# Interface Chemistry of a Nanobody on a PqqD Family Protein

## The two sequences

The target is a PqqD family protein from Oscillospiraceae, and the chain shown may be one domain of it. The binder is a nanobody of 121 residues. Both are numbered sequentially along the chains given here, so the nanobody numbers follow no antibody scheme.

Target: MKIKDGFLVKKIVDDYLVVPTGDNIVDFAVAVSLNESGAFLWEQLKSDRTKEDLVRALMAEYEAVDNATAEKDVVEFISLLKSHGFLSE

Starting nanobody: QVQLQESGGGLVQAGGSLRLSCTYSGQTYSIQAMGWFRQAPGKERETVATIRWNSGRTQYADAVKGRFTISRDNAKDTVYLEMNSLKPEDTAVYYCASKTGFINGGPYDNWGQGTQVTVSS

Predicted structure:
């Protein structure tokens, strides 16, 4: 899975704003922002990644993360990205 | 999930001071903000103070500005509410809550059990 072309992420003070570009400007009516860890996972998804890749990345970046919790949080994030139409395939 | 536990409530005279503590545990990478909320009998729950997790930026309800201070001590995994110049109208159950997730927004989704604050006149 991978982020669609036509989105930029811009850091604004406390948040990471997802900015649609090109053809996506028409399709996206609601601004979405990410926290720092959400922006980290988004950066991983600029390349094709599996759920397991994202879990490993999250656990390597943050201390004291158990695998079951990381997997649940990653699955939820993927579900939200899909519902917003951010994922290719 | 983040687990939250409040402490420090009690009975205090008007004009007095009290410090509430909220100890947090669990996966903190997903915390966006924490805050203190209160509910008096027969009233809706209201925001008292919030703190943004990464920047530490705070916000306060108008009714408590200049009297209450929210702060965070990462070494103790605790968020505090320092309450000064307390008034009888501050009497309520006080709740600690966190807002979590990788996408910002949505409601506060993790709540403590609450601690009673009673301000006598």

All structures and binding effects described here are computed by a prediction model; none has been measured in a laboratory.

## The site

The nanobody sits where target helices meet neighboring loops. The helices offer a greasy surface, including Leu41, Leu58, Tyr62, Phe77 and Leu80, with the acid Asp73 among them. To one side lie two more acids, Asp14 and Asp15, and a loop running from Val32 to Asn35.

In the starting model, CDR1 places Tyr29 on the helices. CDR2 faces the acids: Arg52 forms a salt bridge with Asp15, Arg57 forms one with Asp14, and Ser55 hydrogen-bonds to Asp14. CDR3 supplies Phe102 and Ile103 to the greasy surface, while Gly101 and Asn104 hydrogen-bond along the loop. This design is the first baseline.

## CDR1 and CDR3 on the helices

The first variant combines Y29N, F102H and I103Y. Predicted binding is greatly reduced, and the baseline stands. In the baseline, Tyr29 contacts target Leu58, Tyr62, Val65 and Asp73, Phe102 lies against a broad patch from Ser37 to Phe77, and Ile103 touches Val32, Phe77 and Leu80. The variant has no reliably placed interface to compare. Putting polar Asn and His where large, mostly nonpolar rings sat probably hurts, but the three effects cannot be separated.

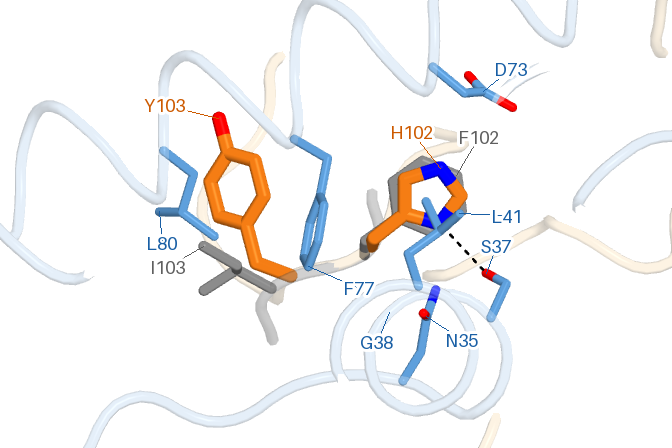
Close-up of F102H and I103Y, with the old side chains gray, the new ones orange, and target residues including Asn35, Leu41, Asp73 and Phe77 blue. Dashes in these pictures mark polar contacts in a single prediction; the discussion ignores those that don't recur across predictions.

## CDR2 and the acidic loop

The next variant pairs R52K with S55R. It is predicted to bind more weakly than the baseline, which is kept. Lys52 hardly reaches target Asp15, where Arg52 had a salt bridge. Arg55 lies against Val13 and Asp14 but gives up the hydrogen bond Ser55 made to Asp14. Nearby Asn54 gains a hydrogen bond to the backbone of Asp14. That gain probably does not repay the polar contacts lost.

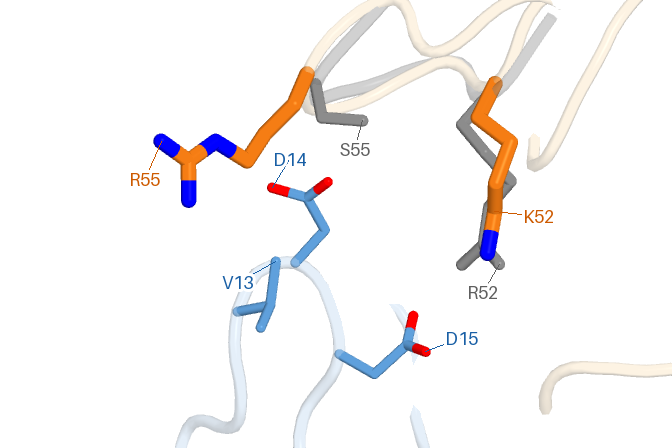
Close-up of R52K and S55R beside target residues Val13, Asp14 and Asp15.

## Tyr29, Phe102 and their neighbors

Y29F is made alone, and it is computed to be strongly unfavorable; the baseline does not change. Tyr29 hydrogen-bonds through its backbone to target Ser37, packs against Leu58, Tyr62 and Val65, and also hydrogen-bonds to Asp73. Phe29 keeps the ring but lacks the hydroxyl, so a lost polar partner for Asp73 is a plausible cause. The model finds no dependable pose that could confirm it.

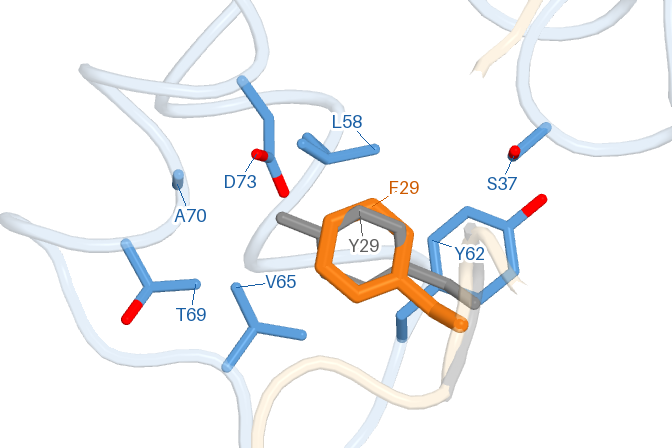
Close-up of Y29F with target residues Ser37, Leu58, Tyr62 and Asp73.

S55D and F102A are then tested together on the same baseline. Predicted binding is reduced by a large margin, and the pair is set aside. Ser55 hydrogen-bonds to target Asp14, so Asp55 would bring a negative charge toward another one. Ala102 would remove most of the bulk that Phe102 sets against Ser37, Gly38, Leu41, Leu58, Asp73 and Phe77. Either change could do harm, and with no trustworthy placement their shares stay unknown.

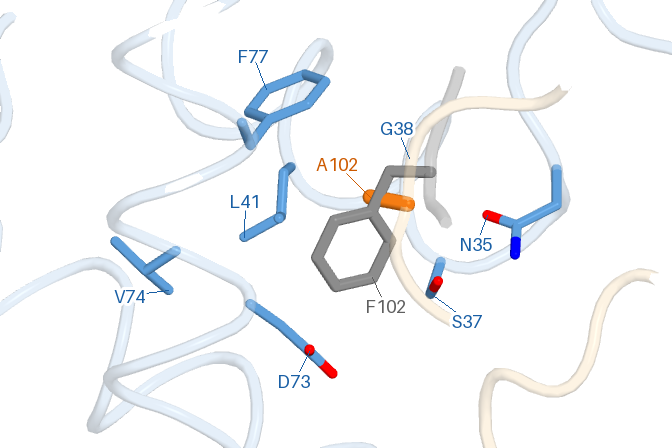
Close-up of F102A with target residues Asn35, Leu41, Asp73 and Phe77.

Another variant carries N54S, G101P and N104P. It is predicted to bind far more weakly, leaving the baseline in place. Asn54 only grazes target Asp14 and Glu36. Gly101 hydrogen-bonds through its backbone to Asn35, and Asn104 makes several hydrogen bonds, to Asp15, Ser33, Leu34 and Asn35. Proline has no backbone N–H and no polar side chain, so the two prolines are the likelier source of trouble, though the model cannot settle the variant's pose.

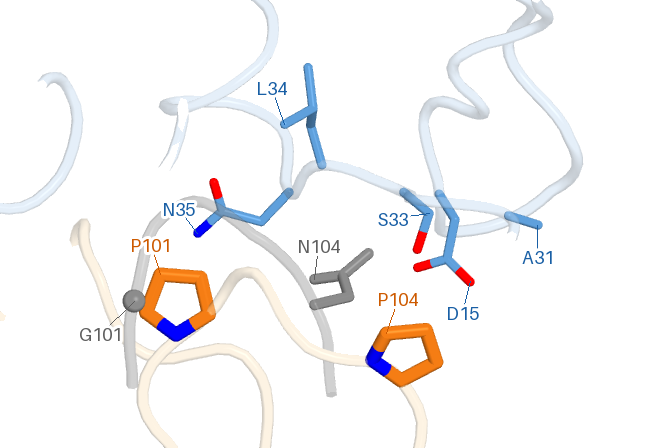
Close-up of G101P and N104P, the variant laid onto the baseline pose, with target residues Asp15, Ser33, Leu34 and Asn35.

Y29D and R52K come next as a pair. The combination is computed to be highly unfavorable, and the earlier design is retained. Tyr29 sits among Leu58, Tyr62 and Val65 and bonds to Asp73, while Arg52 pairs with Asp15. Asp29 is small and negatively charged, a poor expected match for both the greasy residues and target Asp73. R52K may add to the loss, but no confident interface emerges from which to tell.

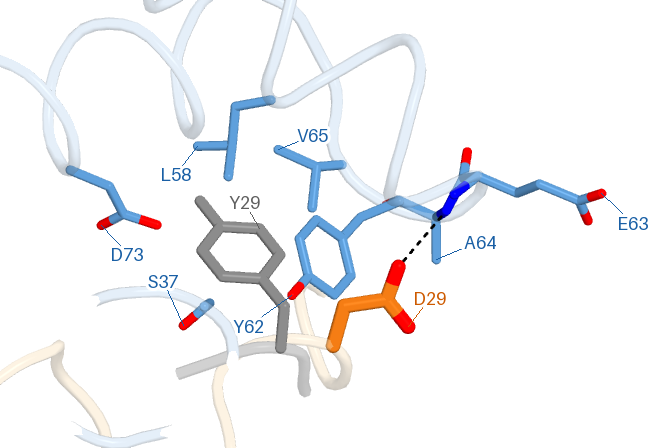
Close-up of Y29D with target residues Ser37, Leu58, Tyr62 and Asp73.

I103P is a single substitution. Again predicted binding falls steeply, and the baseline holds. Ile103 packs against target Val32, Phe77 and Leu80. Proline is also nonpolar, so polarity is not the issue; its rigid ring, which restricts the backbone, may not suit this part of CDR3. The predicted pose is too uncertain to show what replaces the old contacts.

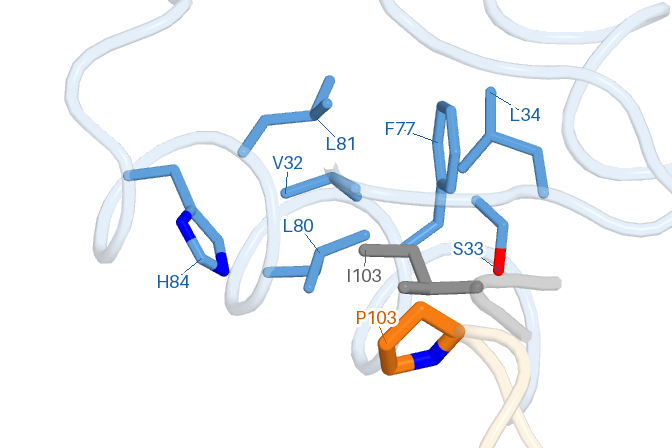
Close-up of I103P with target residues Val32, Phe77 and Leu80.

Y29W also stands alone. It is predicted to bind more tightly, and it becomes the new baseline. Trp29 keeps the backbone hydrogen bond to target Ser37 and adds one to Asn35. It still touches Leu58 and Tyr62, now reaches Ala64, Thr69 and Ala70, and retains a hydrogen bond to Asp73. The likely benefit is a larger aromatic surface that still has a polar group to offer the acid.

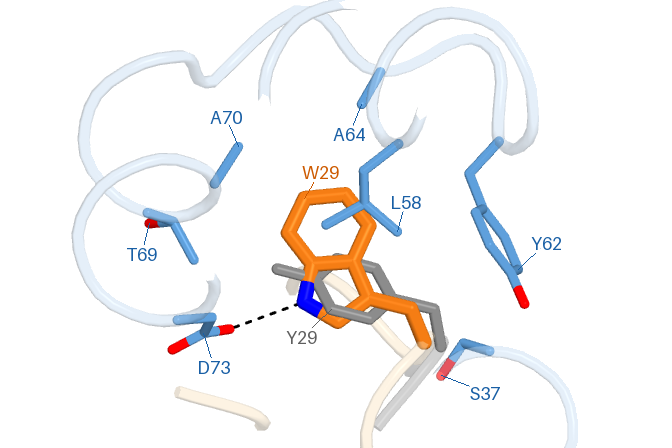
Close-up of Y29W with target residues Leu58, Tyr62, Ala64, Thr69, Ala70 and Asp73.

## Position 29 with CDR3

On this Trp29 baseline, W29F is combined with F102I. Predicted binding is much reduced, so Trp29 and Phe102 remain. Phe29 would lose the polar group that serves target Asp73, and Ile102 would replace an aromatic ring lying against Ser37, Gly38, Leu41, Asp73 and Phe77. Both losses are plausible contributors. The interface is not predicted with confidence, so neither can be singled out.

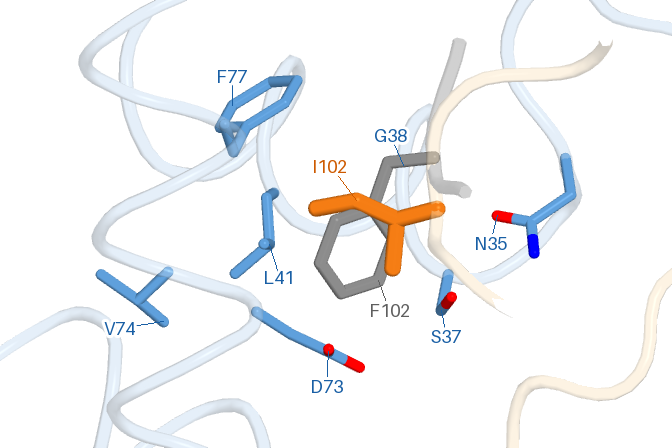
Close-up of F102I with target residues Asn35, Leu41, Asp73 and Phe77.

S30G and F102Y form the following variant. It is computed to be far less favorable than the baseline, which carries on. Ser30 makes only slight contact with target Asn35 and Ser37, so little is visibly at stake there. Tyr102 retains an aromatic ring but adds a hydroxyl, which may fit poorly in the mostly nonpolar surroundings of Phe102. Without a settled pose, this remains a guess.

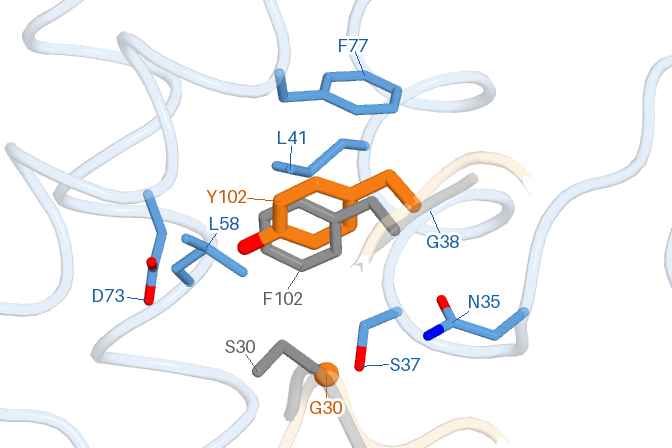
Close-up of S30G and F102Y with target residues Asn35, Ser37, Leu41 and Phe77.

R52T, G101S and I103F are introduced at once. The variant is predicted to bind much more weakly, and none of the three is kept. Thr52 has no charge with which to maintain the salt bridge to target Asp15. Gly101 bonds to Asn35 through its backbone, and Ile103 packs on Val32 and Leu80, where Phe is bulkier. Losing the charge is one likely cost, but the model offers no firm contacts by which to rank the three.

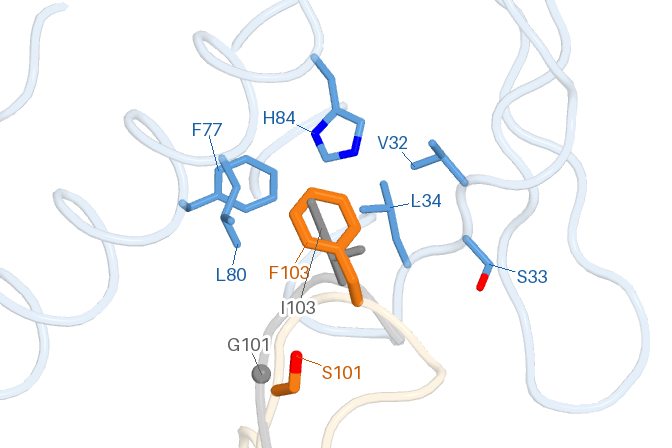
Close-up of G101S and I103F with target residues Val32, Ser33, Leu34 and Leu80.

S30T, F102H and I103L are also tried as a set. Predicted binding drops sharply, and the baseline is unchanged. Thr30 replaces a residue with little contact, and Leu103 is nonpolar like Ile103. His102 is the most marked chemical change, since it puts a more polar ring against target Leu41 and Phe77. It is the leading suspect, not a proven one, because the pose is unresolved.

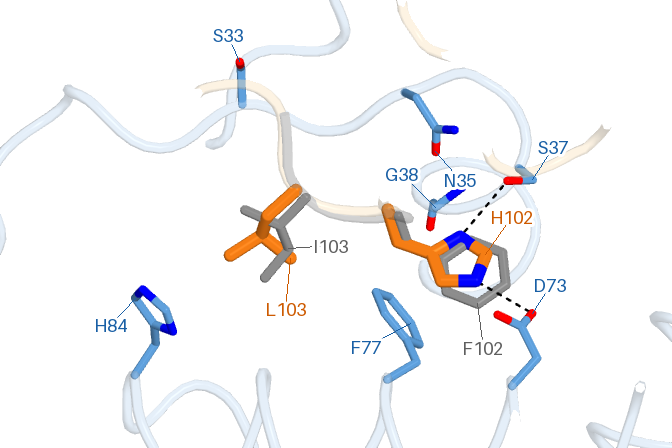
Close-up of F102H and I103L with target residues Asn35, Ser37, Asp73 and Phe77.

W29F, N54S and N104P make up another triple. This variant is computed to be strongly unfavorable, and the baseline survives it. Trp29 bonds to target Asp73, Asn54 packs on Glu36, and Asn104 hydrogen-bonds to Asp15, Ser33, Leu34 and Asn35. Phe29 and Pro104 both lack side-chain hydrogen-bonding groups, which probably matters here. Their separate effects are hidden, as no reliable interface is predicted.

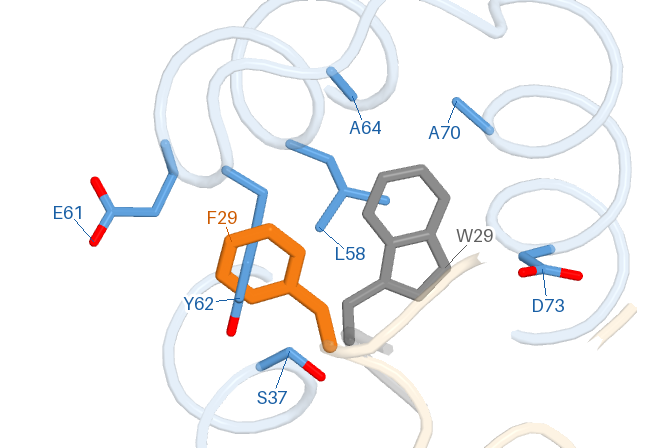
Close-up of W29F, the variant laid onto the baseline pose, with target residues Leu58, Tyr62, Ala70 and Asp73.

## The Asp14 and Glu36 edge

N54P is tested by itself. Predicted binding is about the same, and the baseline is not replaced. Pro54 shifts from target Glu36 to Asp14. Ser55 gains a backbone hydrogen bond to Asp14, while Asn104 loses its hydrogen bond to the backbone of Asn35. These small gains and losses may roughly cancel.

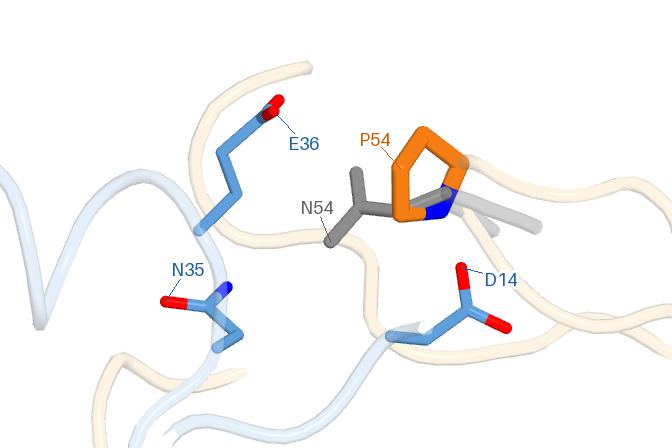
Close-up of N54P with target residues Asp14, Asn35 and Glu36.

W29L and R52N are made together. They leave predicted binding essentially unchanged, and the baseline stays as it is. Leu29 keeps the backbone hydrogen bonds to target Asn35 and Ser37 and packs on Leu58, Tyr62 and Val65, but it cannot hydrogen-bond to Asp73 through its side chain. Gln27 now makes that bond instead, which may compensate. Asn52 barely meets Asp14, and the salt bridge to Asp15 is gone.

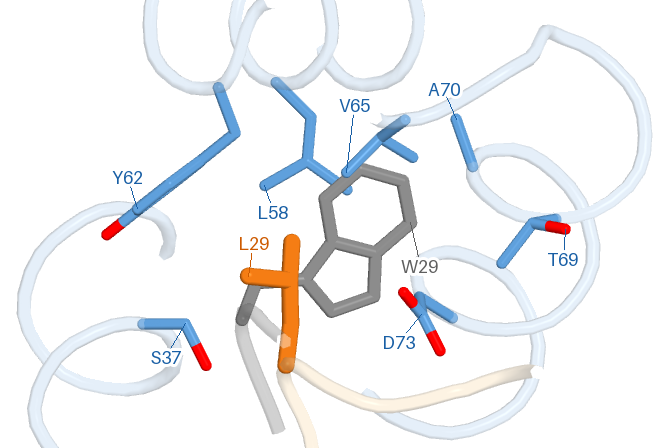
Close-up of W29L with target residues Leu58, Tyr62, Val65 and Asp73.

## CDR1 and CDR2 around the acids

S30K, N54P and R57S are combined in the next variant. Predicted binding is improved, and all three substitutions enter the baseline. Lys30 forms salt bridges with target Asp73 and Glu76, where Ser30 made little contact. Pro54 touches both Asp14 and Glu36, and position 57 only skims Asp14 before and after. The new positive charge near two acids is the most visible gain, though the three were not separated.

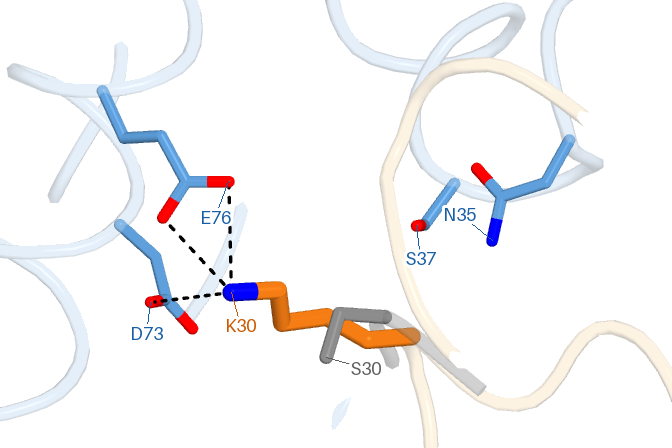
Close-up of S30K with target residues Asn35, Ser37, Asp73 and Glu76.

G26M and S55R follow on that improved baseline. The pair is predicted to bind more weakly, and it is not carried forward. Residue 26 has no steady target contact in either form. Arg55 gains a salt bridge with target Asp14 but loses both hydrogen bonds Ser55 made there, and Gln27 loses its bond to Asp73. The added charge evidently does not make up the difference in the model; the contacts do not say which substitution is responsible.

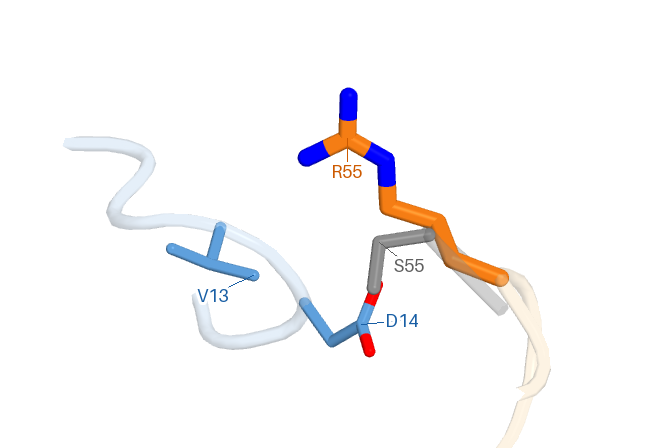
Close-up of S55R with target residues Val13 and Asp14.

Q27N and K99R are paired on the same baseline. The variant is computed to be favorable and becomes the baseline. Asn27 keeps the packing on target Thr69 and the hydrogen bond to Asp73 that Gln27 had, and residue 99 has no steady contact in either form. Elsewhere, Trp29 regains Ala70 and Arg52 gains a hydrogen bond to the backbone of Asp14. Why these shifts follow is not clear from the contacts.

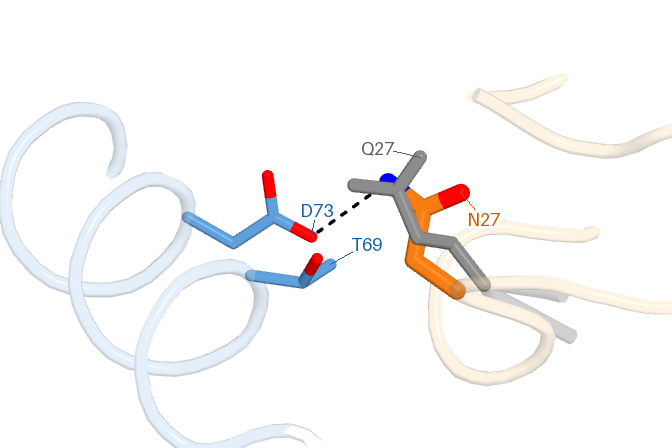
Close-up of Q27N with target residues Thr69 and Asp73.

This last variant is the overall best, and it is predicted to bind far more tightly than the starting nanobody. It carries Q27N, Y29W, S30K, N54P, R57S and K99R.

Final nanobody: QVQLQESGGGLVQAGGSLRLSCTYSGNTWKIQAMGWFRQAPGKERETVATIRWPSGSTQYADAVKGRFTISRDNAKDTVYLEMNSLKPEDTAVYYCASRTGFINGGPYDNWGQGTQVTVSS

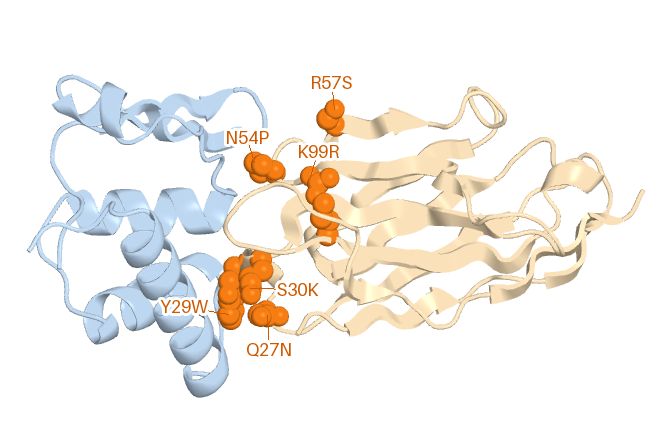
The whole final complex, with the target pale blue, the binder pale orange, and the side chains that differ from the start shown as orange spheres.

## What this target wants from a binder

The predictions favor a large aromatic side chain at position 29 that can also hydrogen-bond to target Asp73. Trp does this best; Phe fares badly even as a lone change from Tyr. Leu is tolerated alongside R52N, so the requirement is not absolute.

In CDR3, they favor keeping Phe102 on the helices. Ala, Ile, His and Tyr all accompany large predicted losses, though never alone. Ile103 also appears well suited: Pro is poor by itself, while Tyr, Phe and Leu were seen only in losing combinations. Gly101 and Asn104 are best left to bond along the Ser33 to Asn35 loop, with proline avoided at both, a lesson drawn from combined changes.

Near the acids, positive charge helps where it fits. Lys30 is favored beside Asp73 and Glu76, though its gain is shared with two other substitutions. Arg52 is a sensible choice facing Asp15, but its salt bridge may be dispensable, since Asn was tolerated alongside W29L. At position 55, small, polar Ser is preferred: Arg accompanies weaker predicted binding twice, and Asp once, always with another change. Pro54 is neutral alone and acceptable in the final design, whereas positions 27, 57 and 99 offer no clear rule of their own.